The target is the copper chaperone PCu(A)C from Pseudomonadota.

Target sequence: MTSIRFLTAIAAGLLLSANAVAQPPQVAIESPWVRASVPQQQATGAFMRLTARADLRLVAARSEVAAATEVHEMAMQGQMMRMRQIPSVALPRGRTVALAPGGYHVMLIGLKRPLSAGESVPLTLVFEDAAGRRDERTVQAEVRALGAGAP

Starting minibinder sequence: DEFEMEPLDANLTADELEIIYFLGIVQKRKIEAAKAAGASEKDIEKLEEKAEKMYEKQLKEVKKAAAQ

Here is the predicted structure of the unmutated complex.
């Protein structure tokens, strides 16, 4: 009789230990997507929403479908559209930051092939904290048709 | 580093503008690389003409794809 009760207690303890091992990711990456490309198009944009659990920066990205990637900012300033490469996108703790058309984005450069709507493209994102420590995350981004808009 | 363009051909959508700006950055970098390699003004003009033709072709394909 007593040995059965001890086994039950041990099983409960193991369940609690399993819960302590699960940690959520440092950055929630939501709705990652890439704009479809036409034949011979050499660059396109990647977009997403980012919510960090600590003060972080998005400092780099890469993908096997492109020769290079850059982090960019696009803005309308008066009558001018302006796009520039930036070293990072700040991710203040707990604040959702959008990478969206007309704003921040990841630029995929030297596309190795046309990207068709409905495909999935791997993106590796590189995050950096205040101490300069880096962490990488790979997600699958949906390729969206021209004119589909942001989710 | 920075690419600027007077916006708005009144017939361009936001997606088309973004694609044109992406093409603009790529073509600007190609032309700058050719200048650094010592390309002549005539060679630079040819690159600019090719860029304009590529822009027209890709914009046509983008509009065709958007129309389904």
């Amino acid at each position: 009789m007593t040995s059965i009760r001890f086994l039950t207690a041990i099983a409960a303890g193991l369940l609690l230990s399993a819960n302590a091992v699960a940690q959520p990711p440092q950055v929630a990456i939501e709705s990652p997507w890439v704009r479809a490309s036409v034949p011979q198009q050499q660059a396109t944009g990647a977009f997403m929403r980012l919510t960090a659990r600590a003060d972080l920066r998005l400092v780099a990205a890469r993908s096997e479908v492109a020769a290079a990637t850059e982090v960019h900012e696009m803005a309308m300033q008066g009558q001018m559209m302006r796009m520039r490469q930036i070293p990072s996108v700040a991710l203040p703790r707990g604040r959702t930051v959008a990478l969206a058309p007309g704003g921040y984005h990841v630029m995929l450069i030297g596309l190795k092939r046309p990207l068709s709507a409905g495909e999935s493209v791997p993106l590796t994102l590189v995050f950096e904290d205040a101490a300069g420590r880096r962490d990488e995350r790979t997600v699958q981004a949906e390729v969206r048709a021209l004119g589909a808009g942001a989710p | 580093d920075e690419f600027e363009m007077e916006p708005l051909d009144a017939n361009l959508t936001a997606d088309e503008l973004e694609i044109i700006y992406f093409l603009g950055i790529v073509q600007k970098r190609k032309i700058e690389a050719a200048k650094a390699a010592g390309a002549s003004e005539k060679d630079i003009e040819k690159l600019e003409e090719k860029a304009e033709k590529m822009y027209e072709k890709q914009l046509k394909e983008v509009k065709k794809a958007a129309a389904q």

All structures and binding effects here are computed predictions, not measurements.

The first variant combines E18M and F22L in the binder's first helix, and its predicted affinity seems about the same as that of the starting design. M18 gives up a salt bridge to target R35 but reaches M83 and H105, which the smaller L22 no longer touches. One mutation may be compensating for the other. The starting design remains the current lead.

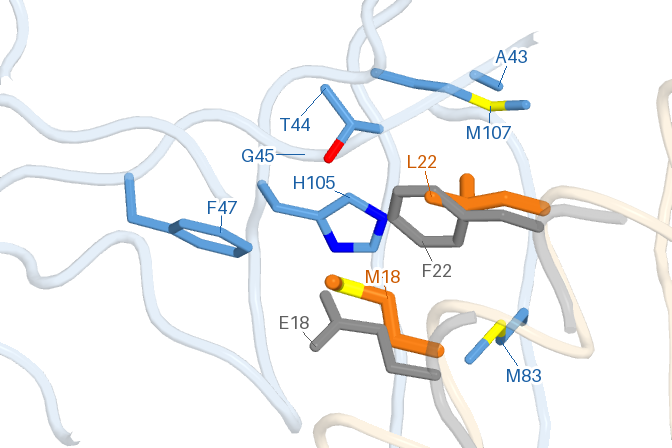
E18M and F22L near target F47, M83, H105 and M107, with old side chains gray, new ones orange and target residues blue. Throughout, dashed lines are the polar contacts of just the one model drawn; the text follows the consensus of the predictions, so the two can differ.

Were the binder to take on I25W, also in the first helix, the predicted result would be a large improvement in binding. Isoleucine touches only target M83 and M107. Tryptophan keeps both, extends to H72, R84 and Q85, and hydrogen bonds to E70. The indole probably suits this site because it offers both a broad nonpolar face and an NH for the carboxylate. This variant becomes the current lead.

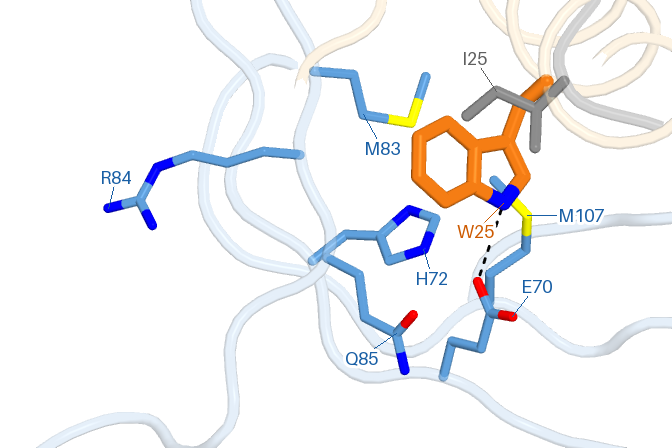
I25W with target E70, H72, M83, R84, Q85 and M107.

The variant with M5F and E18M engages the target less strongly in the model than the current lead does. In the binder's strand, F5 keeps the backbone hydrogen bond to target M81. M18 lies against target R35, F47 and P101 but cannot form the salt bridge to R35. That loss may contribute, though the effects of the two mutations cannot be separated.

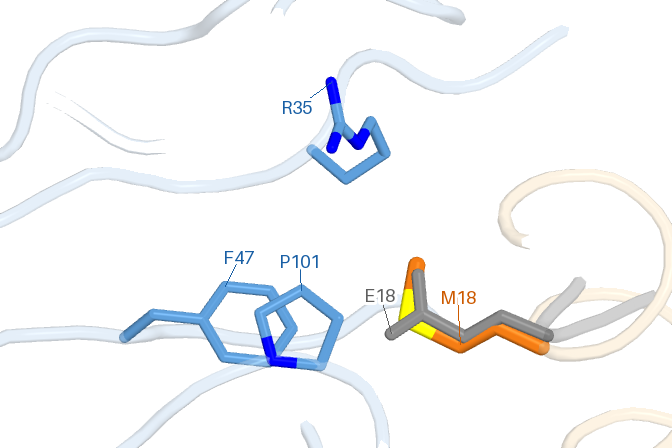
E18M with target R35, F47 and P101.

Summary for F22L alone: a large predicted setback. Leucine still meets target T44, M83, H105 and M107, but loses A43 and G45. A flat ring probably covers these small strand residues better than a branched side chain can. The same mutation is tolerated alongside E18M in the starting design, so its cost appears to depend on the surrounding binder residues.

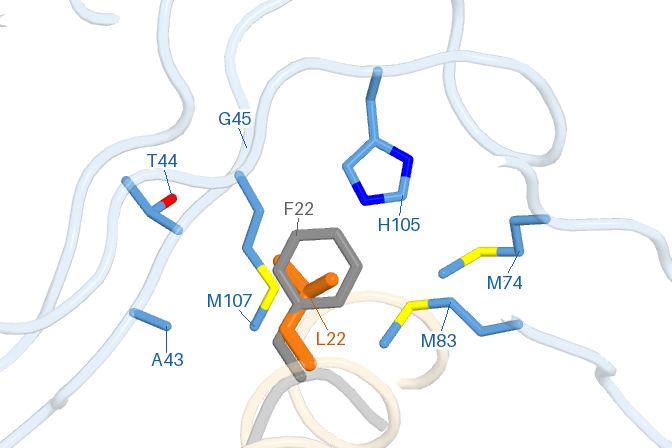
F22L with target A43, T44, G45, M83, H105 and M107.

Relative to the current lead, E16K in the first helix is expected to bind about the same. The glutamate has no steady partner, whereas lysine reaches target L146. Meanwhile, binder D15 loses its salt bridge to target R35. These changes may cancel, or both may matter little, and the mutation is not kept.

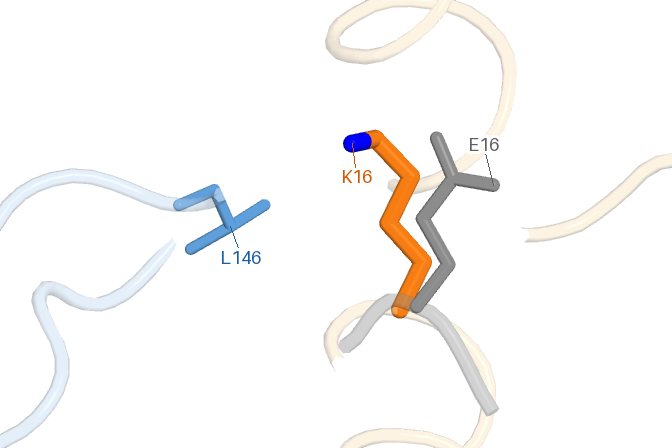
E16K with target L146.

The modeled complex suggests that L23F with V62L tightens binding compared with the current lead. In the second helix, V62 only grazes target V38 and L146, while the longer leucine settles against V38. In the first helix, F23 makes slight contact with target Q42, where L23 has no steady partner. Better nonpolar contact at V38 is plausible, but this variant does not isolate it. Both mutations are carried forward.

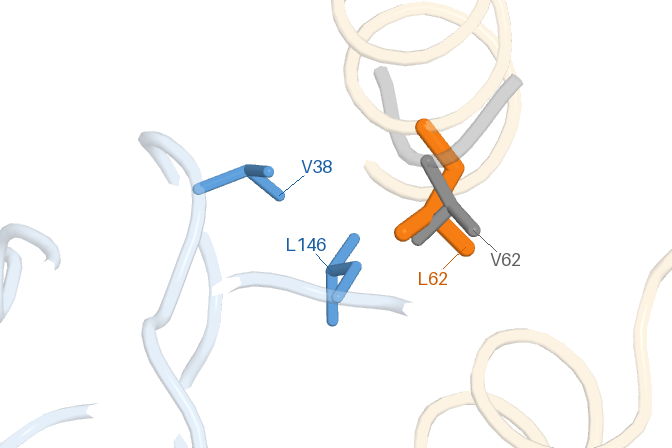
V62L with target V38 and L146.

The L62F variant's predicted affinity is lower than that of the current lead. Phenylalanine keeps target V38 and adds Q41 and L146, but in the first helix binder D15, I19 and F22 lose packing against target R35, Q41 and A43, respectively. The bulkier ring may gain its own contacts at the expense of how that helix sits. L62 stays.

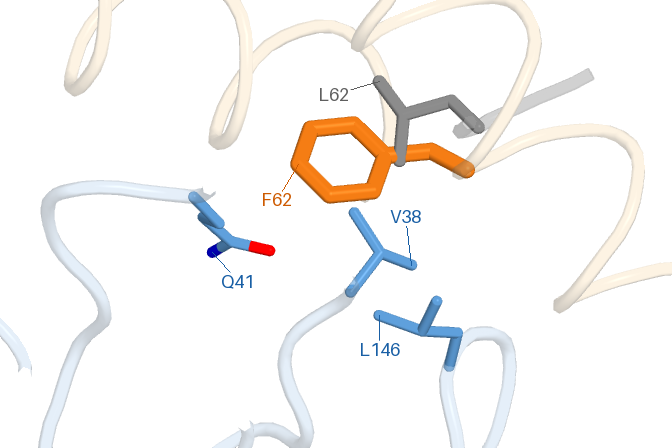
L62F with target V38, Q41 and L146.

Were the binder to take on F23V, the expected result would be a loss of binding. Valine lacks even the ring's light touch on target Q42, and binder I19 and E61 lose contact with target L146 and P39, respectively. So little direct contact hardly explains the outcome. F23 may help indirectly, by supporting the arrangement of the helices, and it is retained.

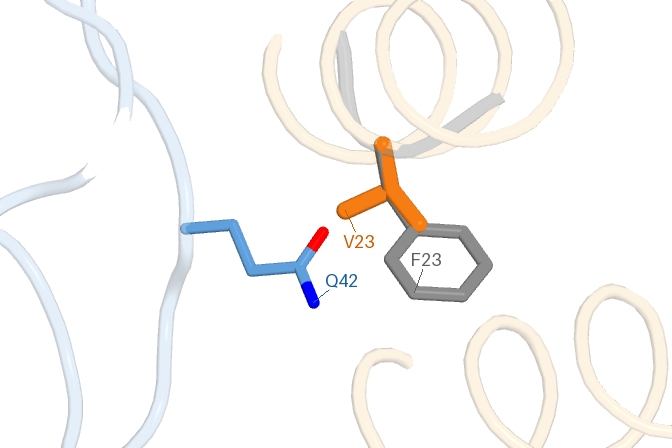
F23V with target Q42.

The F22Y variant is predicted to engage the target about as strongly as the current lead does. Tyrosine covers nearly the same target patch, including A43, T44 and G45, and adds a hydrogen bond to H105 while losing M74. The aromatic ring seems to be what matters, and the new bond may only repay the cost of removing water from the hydroxyl. F22 stays.

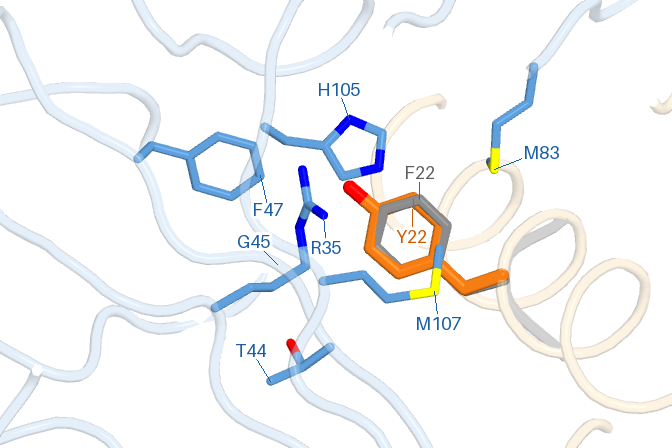
F22Y with target T44, G45, M83, H105 and M107.

Summary for D15S, early in the first helix: a neutral change in the model. Aspartate forms a salt bridge with target R35 and a hydrogen bond to the backbone of G147. Serine still rests against R35 and bonds to the backbone of target L146 instead. A small polar residue appears sufficient here, though the current lead keeps D15.

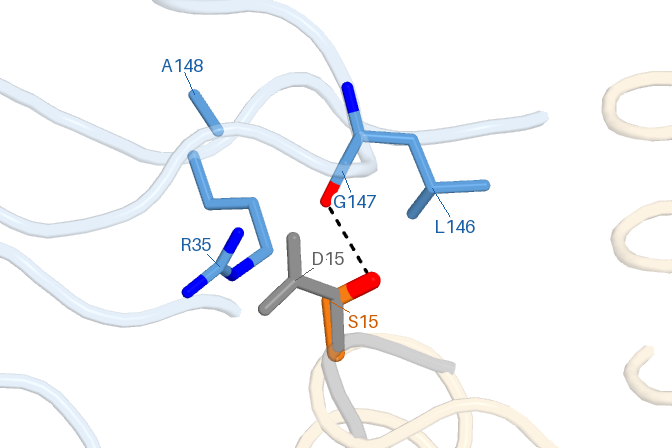
D15S with target R35, L146, G147 and A148.

Relative to the current lead, E18N is predicted to bind far worse. The shorter, neutral asparagine leaves target R35 altogether, touching M74 and P101 and hydrogen bonding to the backbone of G102. Binder I19 and Q58 also lose target Q41, and binder Q27 loses its bond to Q42. Since the first variant tolerates losing the salt bridge, the penalty may reflect that loss together with these wider shifts.

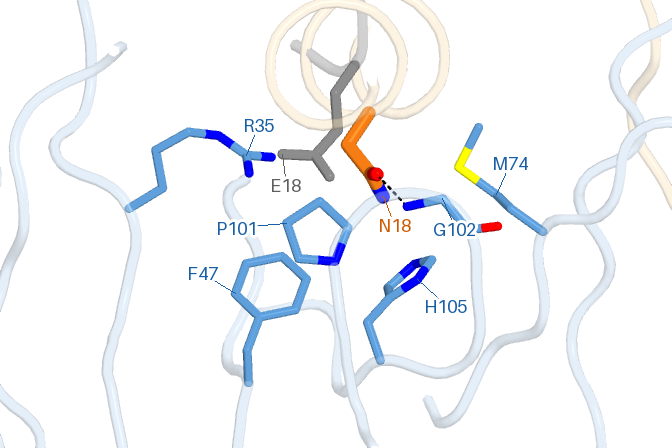
E18N with target R35, M74, P101 and G102.

The modeled complex suggests that E2H leaves binding essentially unchanged from the current lead. In the binder's N-terminal loop, glutamate only brushes target R82, M83 and R84, while histidine lies against R84. A contact so near the chain end, where residues are often mobile, probably adds little. E2 is kept.

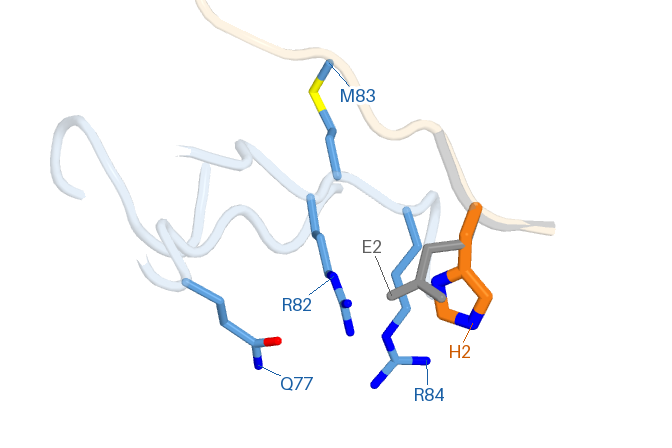
E2H with target R82, M83 and R84.

The E4A variant's computed affinity seems to match that of the current lead. In the binder's strand, alanine keeps contact with target M80 but loses R82, salt bridge included. Such charge pairs often contribute little when water competes for them, and this strand probably relies more on backbone pairing. The mutation is not carried forward.

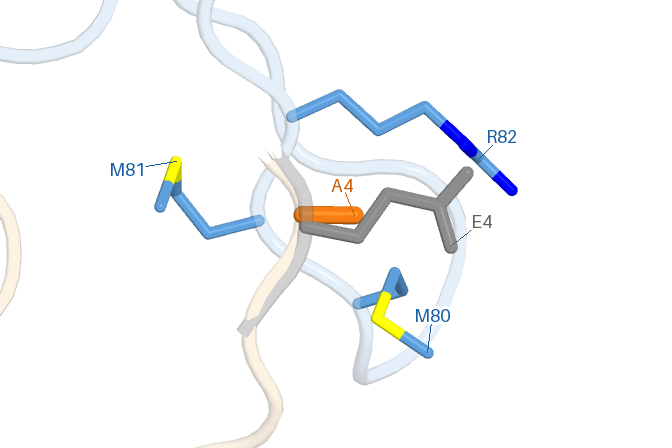
E4A with target M80, M81 and R82.

Were the binder to take on D15Q and Y21D, both in the first helix, the predicted result would be weaker binding. Q15 touches target R35, L146 and G147 without the former salt bridge or hydrogen bond. D21 loses the tyrosine's contact with target M81 and only skims M74 and M83. Binder F3 and M5 also lose their backbone bonds to target M83 and M81. A charge beside these methionines may unsettle the strand pairing, but neither mutation is tested alone.

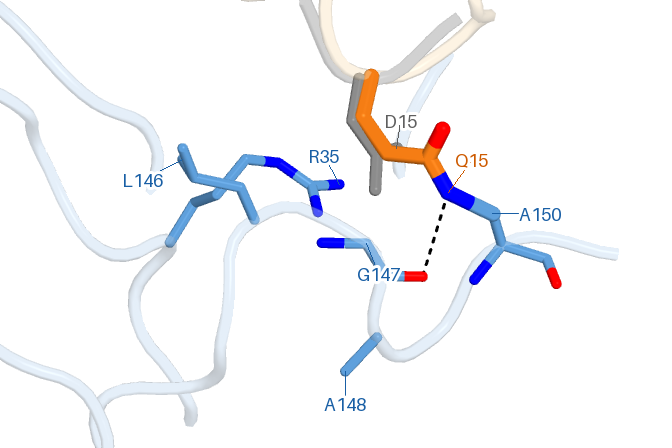
D15Q with target R35, L146, G147 and A148.

The Q58L variant, changed in the second helix, engages the target more strongly in the model than the current lead does. Both side chains lie against target Q41, so the local contacts do not explain the gain. Farther away, binder E18 picks up target M74, P101 and a hydrogen bond to the G102 backbone. Leucine, being nonpolar and favorable in helices, may help the binder seat better. This variant becomes the current lead.

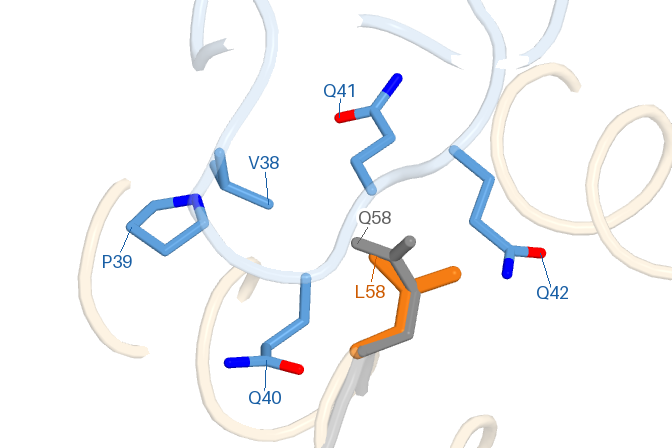
Q58L with the target loop from V38 to Q42.

Summary for K57Y with L58F, neighbors in the second helix: a large setback in predicted binding. Y57 rests on target Q40, which lysine hardly reaches, and F58 adds V38 to its contact with Q41. However, binder E18 loses target M74 and the bond to G102, and binder F3 loses target M81. The added bulk against this loop may displace the rest of the binder, although either mutation could be responsible. Neither is kept.

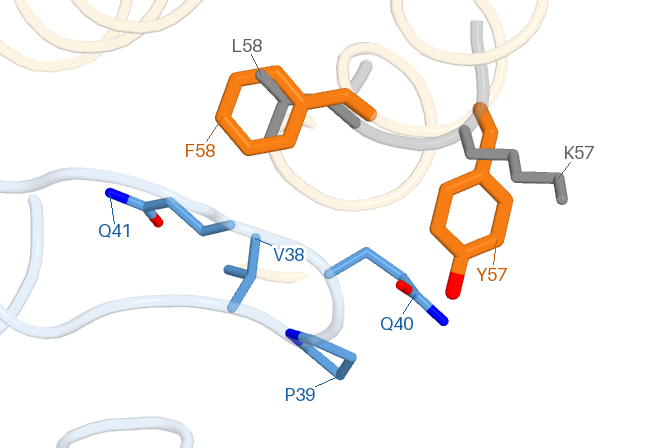
K57Y and L58F with target V38, P39, Q40 and Q41.

Relative to the current lead, Y21A is expected to bind about equally well. Tyrosine lies against target M74 and M81, whereas alanine makes only glancing contact with them and M83. The ring therefore seems dispensable, which suggests that its removal alone does not account for the result of D15Q with Y21D. The current lead keeps Y21.

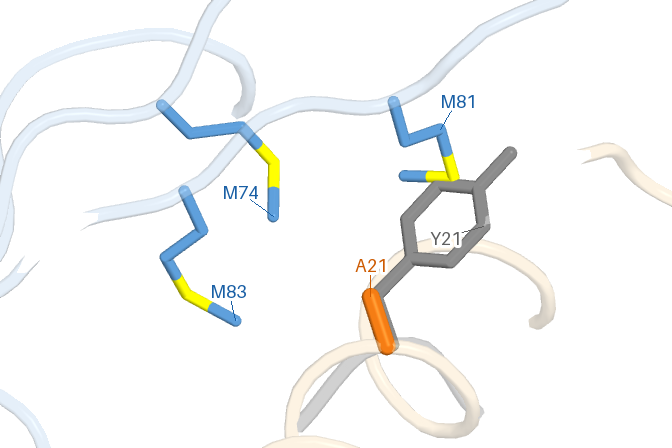
Y21A with target M74, M81 and M83.

The modeled complex suggests that A10P with Y21M does not change binding compared with the current lead. Binder position 10 sits in a loop and has no steady target contact as either residue. M21 preserves the contacts with target M74 and M81 and adds R82, consistent with a position that accepts varied uncharged side chains. Neither mutation is adopted.

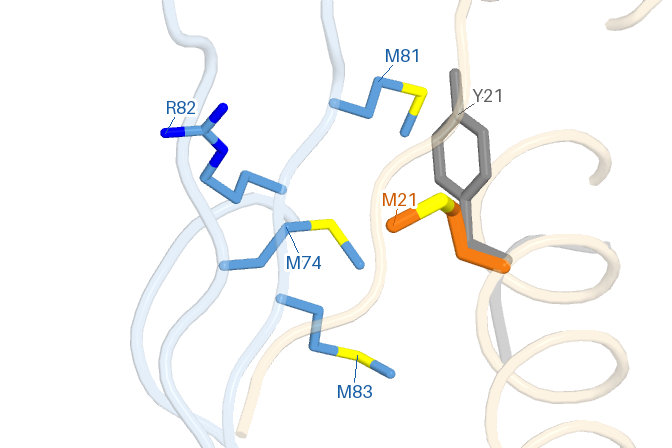
Y21M with target M74, M81, R82 and M83.

The best design overall carries L23F, I25W, Q58L and V62L. It is predicted to bind far better than the starting design, and its interface is modeled with confidence.

Final sequence: DEFEMEPLDANLTADELEIIYFFGWVQKRKIEAAKAAGASEKDIEKLEEKAEKMYEKLLKELKKAAAQ

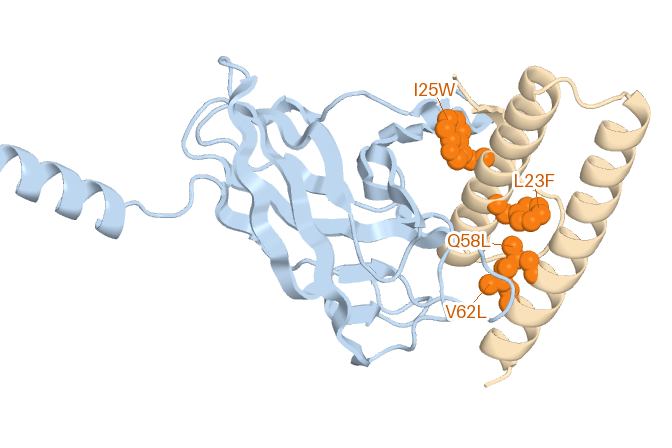
The final complex, with the target pale blue, the binder pale orange and the side chains that differ from the start as orange spheres.

Against this target, the predictions favor aromatic residues at binder positions 22 and 25. Tryptophan at 25 gives the largest gain, covering target M83, M107 and their neighbors while bonding to E70. Position 22 suits phenylalanine or tyrosine, lying over target A43 to G45. Glutamate is the preferred residue at binder position 18, opposite target R35. Leucines at 58 and 62 suit the target loop around V38 and Q41, and phenylalanine is favored over valine at 23 despite little direct contact.

The binder's strand pairs with the backbone of target M81 and M83, and that pairing seems worth preserving. Binder positions 2, 4, 10, 15, 16 and 21 each tolerate at least some change. The predictions argue against asparagine at 18, leucine alone at 22 and phenylalanine at 62, as well as the pairs M5F with E18M, D15Q with Y21D, and K57Y with L58F. Along the second helix they favor moderate nonpolar side chains, since larger rings add local contacts while others are lost across the interface.